The target is a bacterial Smr/MutS family protein.

Target sequence: MITEPIAADDDALPDDALPLATELDLHHFLPRECADVVAEYVRAAQEAGMSVVRIIHGKGTGALRRTVHAVLERHPAVRAYRLADDRSGWGATLVELLPA

Starting binder sequence: SEEEKEEAFAFFSQLSPEELEELARALQQRMIEIYKRPDLSREEKKEGVRFVIRLMFMIVEYLQENQ

Here is the predicted structure of the unmutated complex.
């Protein structure tokens, strides 16, 4: 039940000025912590006027990916999301945000 | 809040772009450290991470406005 890719038209990322803040790496968090972290991150990114962010959840068993997608599915700031399919994003999800 | 943003921007104005990037990197590390604190409740950890994330995005906003 994974949503279809947000934009089937390319692998290009929207232009962001600082990739450091627009990527959230979840590898260091316990799975039970990740839902809260993702929810706060997405809300703050929306408030800051970001159009797209990247959430790195890893390739592993898929459990963290499913946790992330469940949060994004119900999050009021999220317009759409899709799995990243480049080498650096094999375990990442791109998140398109609604304006605040 | 706007007050928090104004205070943060005043501090950021004293730093170079390279120093601001280093600060953003340190803030990401701080989130990890907050969740490792045994003395904090779950709600306190969430609030701490929320504050750190907000600060990270204020840096982004500052740099975008002051290029």

Every structure and binding outcome described here is a computational prediction, not a measurement.

## Candidate 1: Q67F

Q67, the binder's C-terminal residue, makes no steady contact with the target. Predicted affinity after Q67F stands about level with that of the parent sequence, the best design so far, which stays unchanged. F67 finds no lasting partner either, probably because it lies outside the interface.

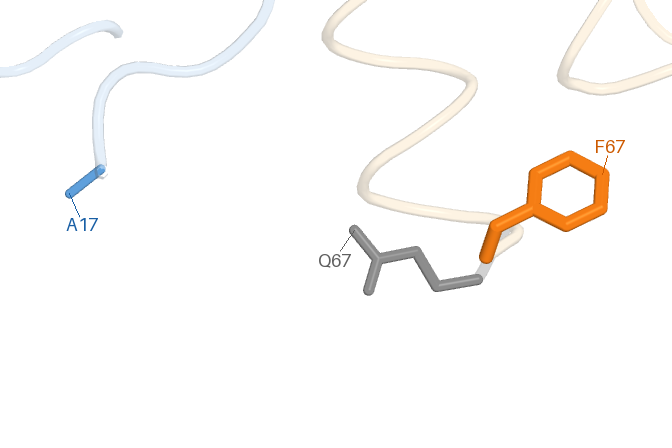
Q67F near target A17, with the old side chain in gray, the new one in orange and target residues in blue. Dashes in these pictures mark polar contacts in a single prediction; the discussion ignores those that don't recur across predictions.

## Candidate 2: Q28F

Q28, in binder helix 2, hydrogen bonds to the backbone of target L20. With Q28F, the modelled interface is about as good as the parent's, and the edit is not kept. F28 rests against target H28, while binder V60 loses target M50. The new ring contact may roughly repay what is lost.

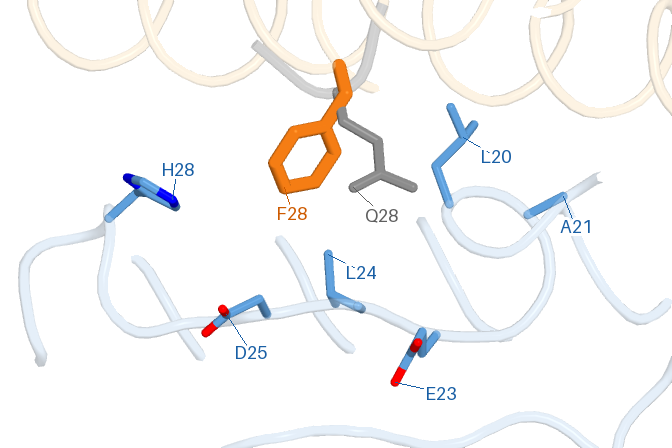
Q28F with target L20, L24, D25 and H28.

## Candidate 3: K46N, I53V, F57I, L63M

All four positions lie in binder helix 3. K46 touches target D36, I53 meets target E40, Y41 and A44, F57 fills a hydrophobic patch including target Y41, A45 and M50, and L63 grazes target L18. The edits are predicted to make binding far worse and are dropped. No reliable binding pose emerges. Shrinking three contact residues at once may remove too much support, but none can be singled out.

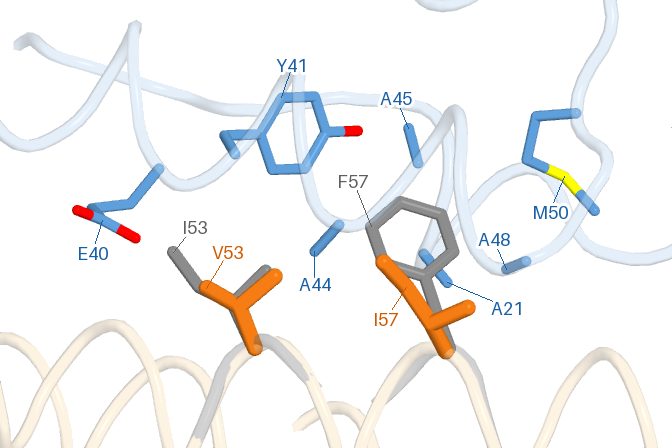
F57I and I53V laid onto the parent's pose, with target E40, Y41, A44 and M50.

## Candidate 4: I53A

Binder I53 presses against E40, Y41 and A44 on a target helix. In the model, I53A is a strongly affinity-enhancing change, and it becomes the parent sequence. A53 only brushes target Y41 and A44, but binder K46 now reaches target E40 and binder F57 reaches target V53. The bulky isoleucine probably holds the helices apart, whereas alanine lets its neighbors settle in.

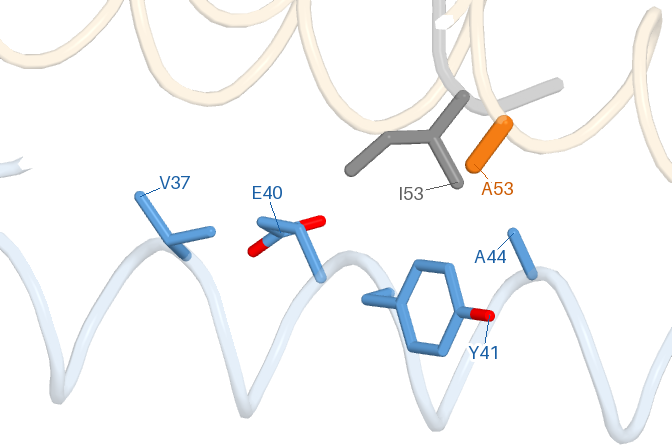
I53A with target V37, E40, Y41 and A44.

## Candidate 5: A24Y, Y35T, F57W, Q64L

Binder A24 and Q64 have no steady partners, Y35 lies against target F29, E33 and V37, and F57 occupies the hydrophobic patch. Predicted affinity after these edits stands about level with the parent's, so they are left behind.

The pose shifts. Y24 meets target L20 and T22, L64 meets target P19, and W57 hydrogen bonds to the backbone of target Y41. Binder K45 also pairs with target E33. However, T35 misses target V37, and binder R25 and M56 lose contacts, so gains and losses may cancel.

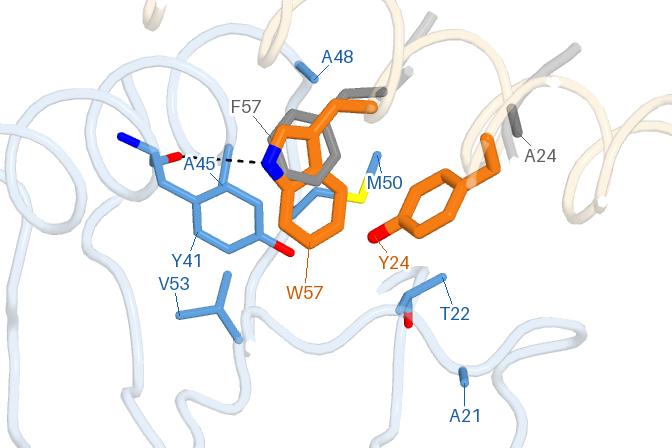
F57W and A24Y with target T22, Y41, A45 and M50.

## Candidate 6: R42M

R42, in binder helix 3, forms a salt bridge with target D36. The modelled interface with R42M is far worse than the parent's, and arginine stays. M42 hardly reaches the aspartate. Methionine is long but uncharged, so the lost charge pair is the likely cost.

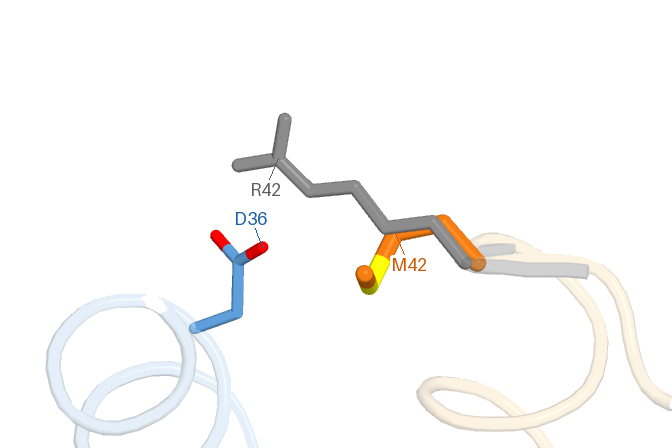
R42M with target D36.

## Candidate 7: F57Y

Binder F57 nestles among target Y41, A44, A45, A48, M50 and V53. F57Y is predicted to make the design bind far worse and is discarded. Y57 keeps most of these partners, trades target A44 for T22 and hydrogen bonds to target Y41. Fitting a hydroxyl into this largely nonpolar patch may cost more than the bond returns.

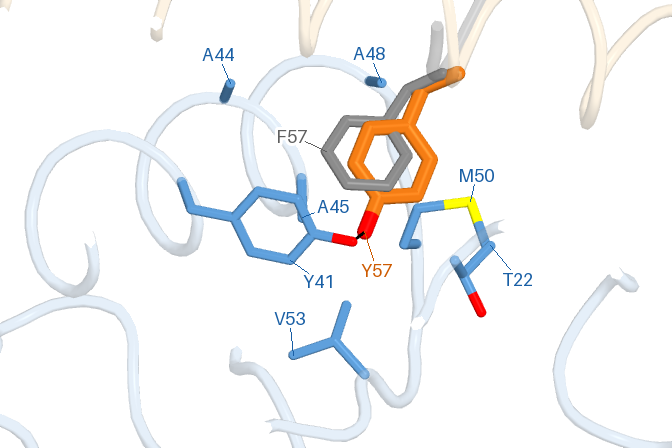
F57Y with target T22, Y41, A44, A48 and M50.

## Candidate 8: I32F

I32, in binder helix 2, contacts target H28 and F29. I32F is computed to be a roughly affinity-neutral change and is not carried forward. F32 keeps target H28 but loses F29, while binder Q28 gains a hydrogen bond to the backbone of target D25. The ring seems to rearrange contacts without improving the fit.

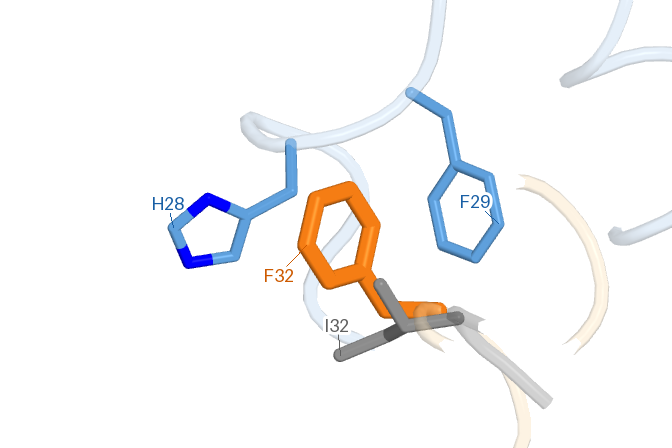
I32F with target H28 and F29.

## Candidate 9: R50Q

R50, in binder helix 3, lies along target E40 and R43 and forms a salt bridge with target E47. Predicted affinity after R50Q falls far below the parent's, so R50 remains. Q50 hydrogen bonds to target R43 but loses both glutamates, and binder F57 loses target V53. New contacts elsewhere do not compensate. Arginine's reach to the acidic residues apparently outweighs its repulsion from target R43.

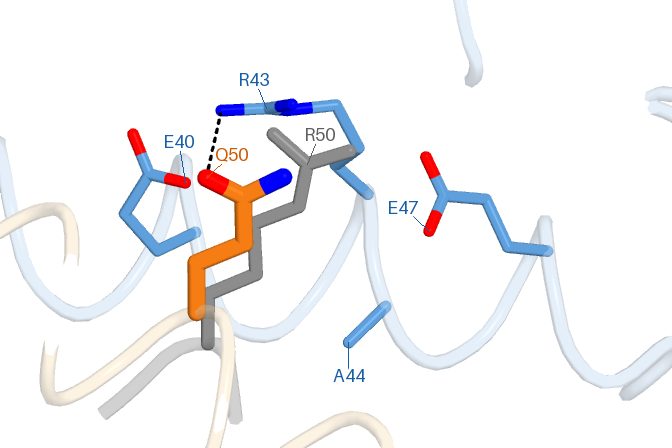
R50Q with target E40, R43 and E47.

## Candidate 10: Y35F, R42K, V49L

Binder Y35 covers target F29, E33 and V37, R42 pairs with target D36, and V49 lightly touches target V37 and E40. The edited interface is predicted to be worse than the parent's, and the set is dropped. F35 keeps the same partners, K42 keeps the salt bridge, and L49 packs more fully. These contacts do not explain the decline.

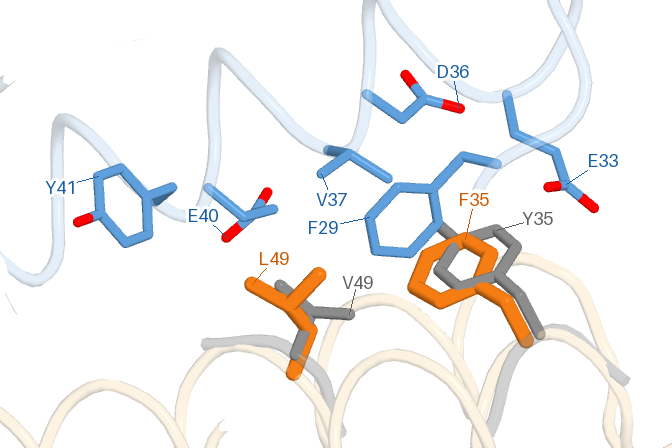
Y35F and V49L with target F29, E33, V37 and E40.

## Candidate 11: I32V, M56G, F57W, V60I

Binder I32 touches target H28 and F29, M56 touches target A21, F57 sits in the hydrophobic patch, and V60 meets target T22 and M50. These edits are expected to make binding far worse, so the parent stands. V32 keeps its partners, G56 has none, W57 trades target A44 for T22, and I60 trades target M50 for A21. Glycine may destabilize helix 3, or the larger side chains may crowd the patch, but the effects cannot be separated.

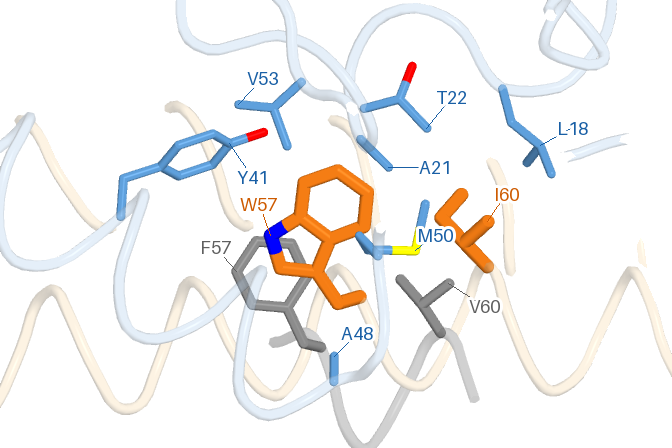
F57W and V60I with target A21, T22, Y41 and M50.

## Candidate 12: Q28I, Y35E, A53P, R54F

Binder Q28 bonds to the backbone of target L20, Y35 covers target F29, E33 and V37, and A53 skims target Y41 and A44. Binder R54 touches target A44 and pairs with E47. The combination is predicted to be strongly affinity-reducing and is set aside. The model cannot place the binder with confidence. Proline tends to disrupt a helix, and E35 would bring a negative charge near target E33, so either could contribute.

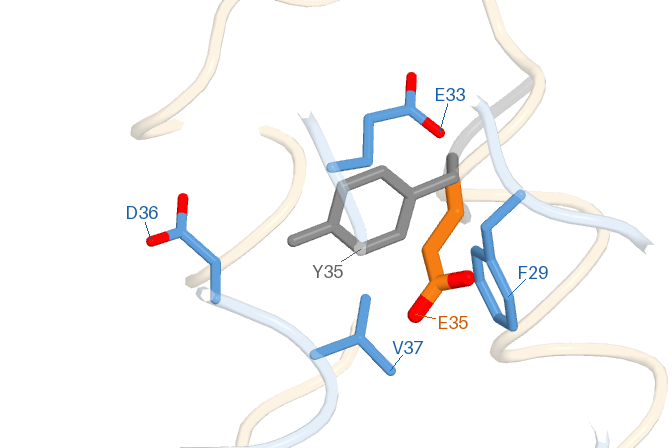
Y35E laid onto the parent's pose, with target F29, E33, D36 and V37.

## Candidate 13: I32T

Binder I32 sits against target H28 and F29. Predicted affinity after I32T is about level with the parent's, and isoleucine stays. T32 preserves both contacts. Together with I32F, this suggests a position that tolerates some variation in size and polarity.

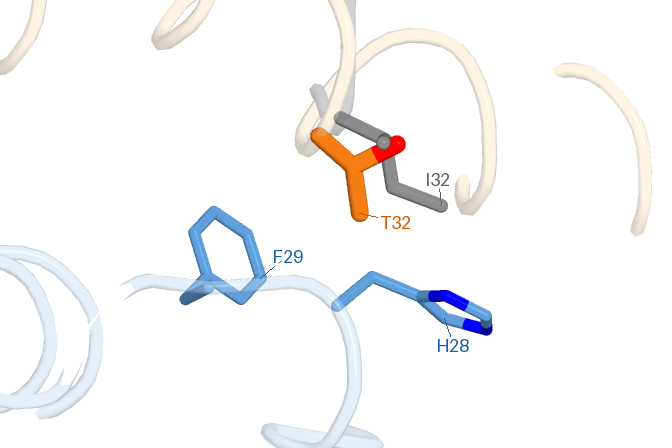
I32T with target H28 and F29.

## Candidate 14: M31G, R50Q, F57Y, Q64R

Binder M31 grazes target L24 and F29, R50 engages target E40, R43 and E47, F57 fills the hydrophobic patch, and Q64 has no steady partner. The modelled interface is far worse than the parent's, and none of the edits is kept. No dependable pose is found. R50Q and F57Y are each very costly alone, which probably accounts for much of the result.

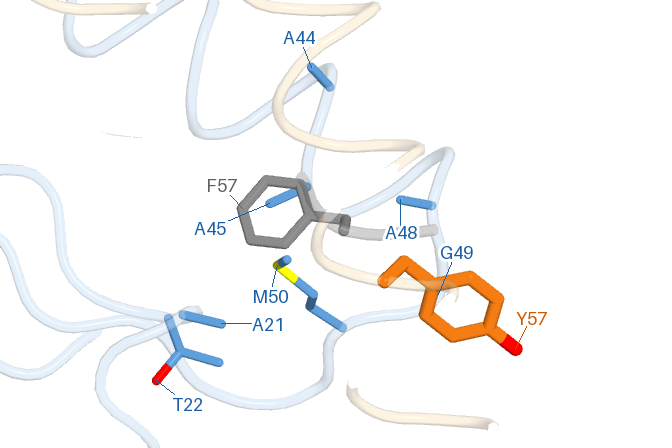
F57Y with target A21, T22, A45, A48 and M50.

## Candidate 15: Q28L

Binder Q28 hydrogen bonds to the backbone of target L20. Q28L is predicted to make binding worse and is not adopted. L28 makes only glancing contact with target L24, though binder M31 gains target F29. Leucine seems to give up the hydrogen bond without the compensating contact that phenylalanine makes with target H28.

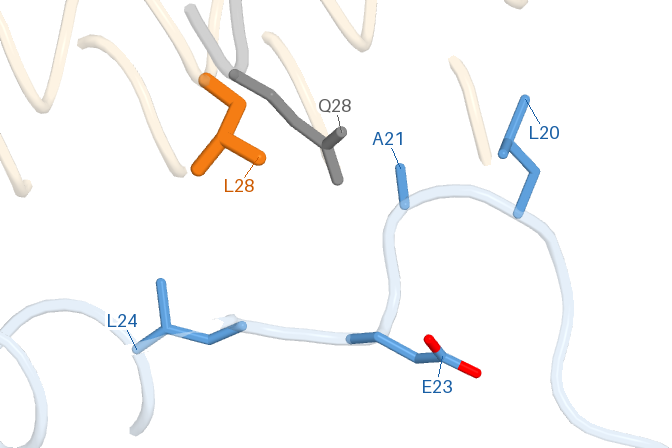
Q28L with target L20, A21, E23 and L24.

## Candidate 16: R50K

Binder R50 spans target E40 and R43 and pairs with E47. R50K is computed to be an affinity-reducing change, so the parent is retained. K50 scarcely reaches target E40 and forms no salt bridge, and binder K46 loses target E40. The penalty is smaller than with glutamine, suggesting that charge helps but that arginine's length and broad guanidinium group also matter.

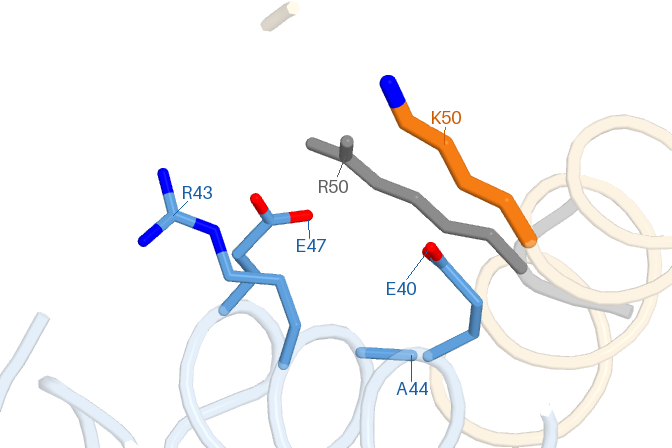
R50K with target E40, R43 and E47.

## Candidate 17: Y35M, F57I, V60A, E61Q

Binder Y35 covers target F29, E33 and V37, F57 fills the hydrophobic patch, V60 meets target T22 and M50, and E61 just reaches target A48. Predicted affinity after these edits stands above the parent's, and all four enter the new parent sequence.

M35 keeps the tyrosine's partners, I57 holds target Y41, A44, A45 and M50, and A60 meets target A21 and T22. Q61 hydrogen bonds to the backbone of target A48 and leans on M50. Binder Q28 and M31 gain contacts, while binder R50 loses its salt bridge to target E47. Smaller side chains may let helix 3 seat better, although no single edit can be credited.

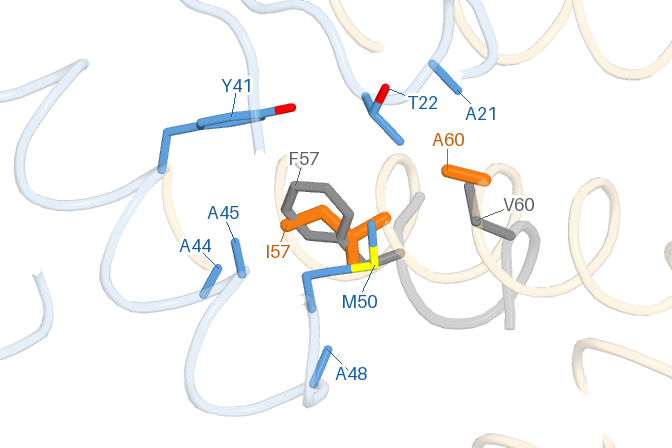
F57I and V60A with target A21, T22, Y41, A44 and M50.

## Candidate 18: Q28F, R54L, Q64E

In the current parent, Q28 bonds to the backbone of target D25, R54 barely reaches target A44, and Q64 touches target P19. The edited interface is predicted to be better, and this candidate becomes the parent sequence.

F28 lies against target H28 and F29, L54 meets target A48, and E64 has no steady partner. Binder R50 gains target A44 and binder I57 gains target A48, while binder V49 loses target V37. Added nonpolar packing is a plausible cause. Q28F alone is neutral in the starting design, so any benefit from it may depend on the surrounding edits.

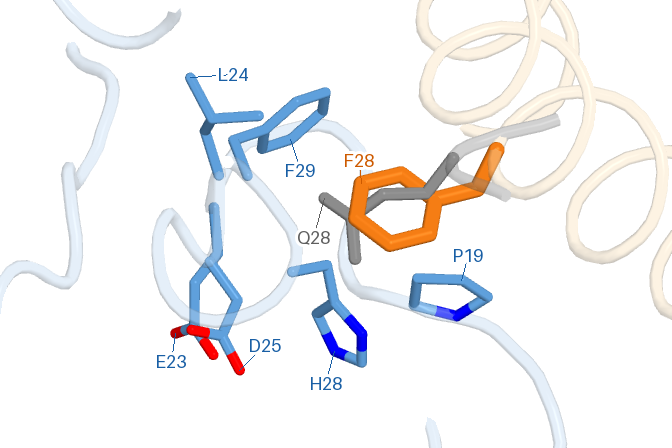
Q28F with target D25, H28 and F29.

## What the predictions favor

The best design is candidate 18, which has a confidently modelled interface and is predicted to bind far better than the starting binder. It carries Q28F, Y35M, I53A, R54L, F57I, V60A, E61Q and Q64E.

Final binder sequence: SEEEKEEAFAFFSQLSPEELEELARALFQRMIEIMKRPDLSREEKKEGVRFVALLMIMIAQYLEENQ

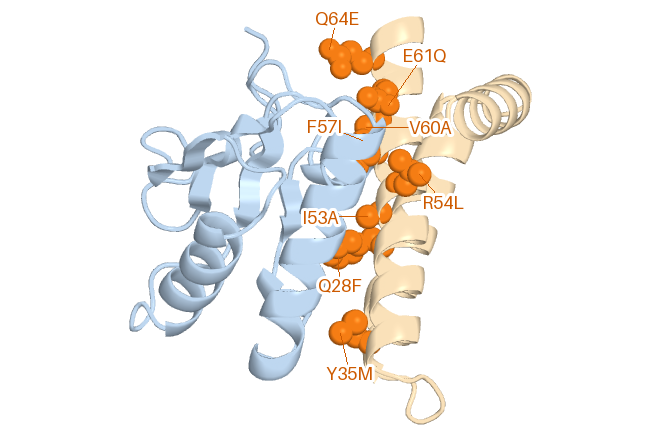
The final complex, with the target in pale blue, the binder in pale orange and side chains that differ from the start as orange spheres.

On binder helix 3, the predictions favor a small residue at position 53, facing target Y41, and a nonpolar one at 57, in the patch formed by target Y41, A44, A45, A48 and M50. Alanine at 53 is the only single edit that improves predicted binding. Isoleucine at 57 is favored in combination, with L54, A60 and the backbone-bonding Q61 around it.

The target's acidic residues call for positive partners. Binder R42 pairs with target D36, R50 pairs with target E40 in the final model, and K46 lies against both. On helix 2, binder K36 pairs with target E33, while nonpolar F28, M31, I32 and M35 surround target F29. Position 32 tolerates some variety, and position 67 appears to contribute little.

The predictions argue against a bulky residue at binder position 53, tyrosine at 57, leucine at 28, removing the charge at 42, and replacing R50, even with lysine. Glycine and proline within the binding helices appear only in combinations that fare very poorly, so they also warrant caution.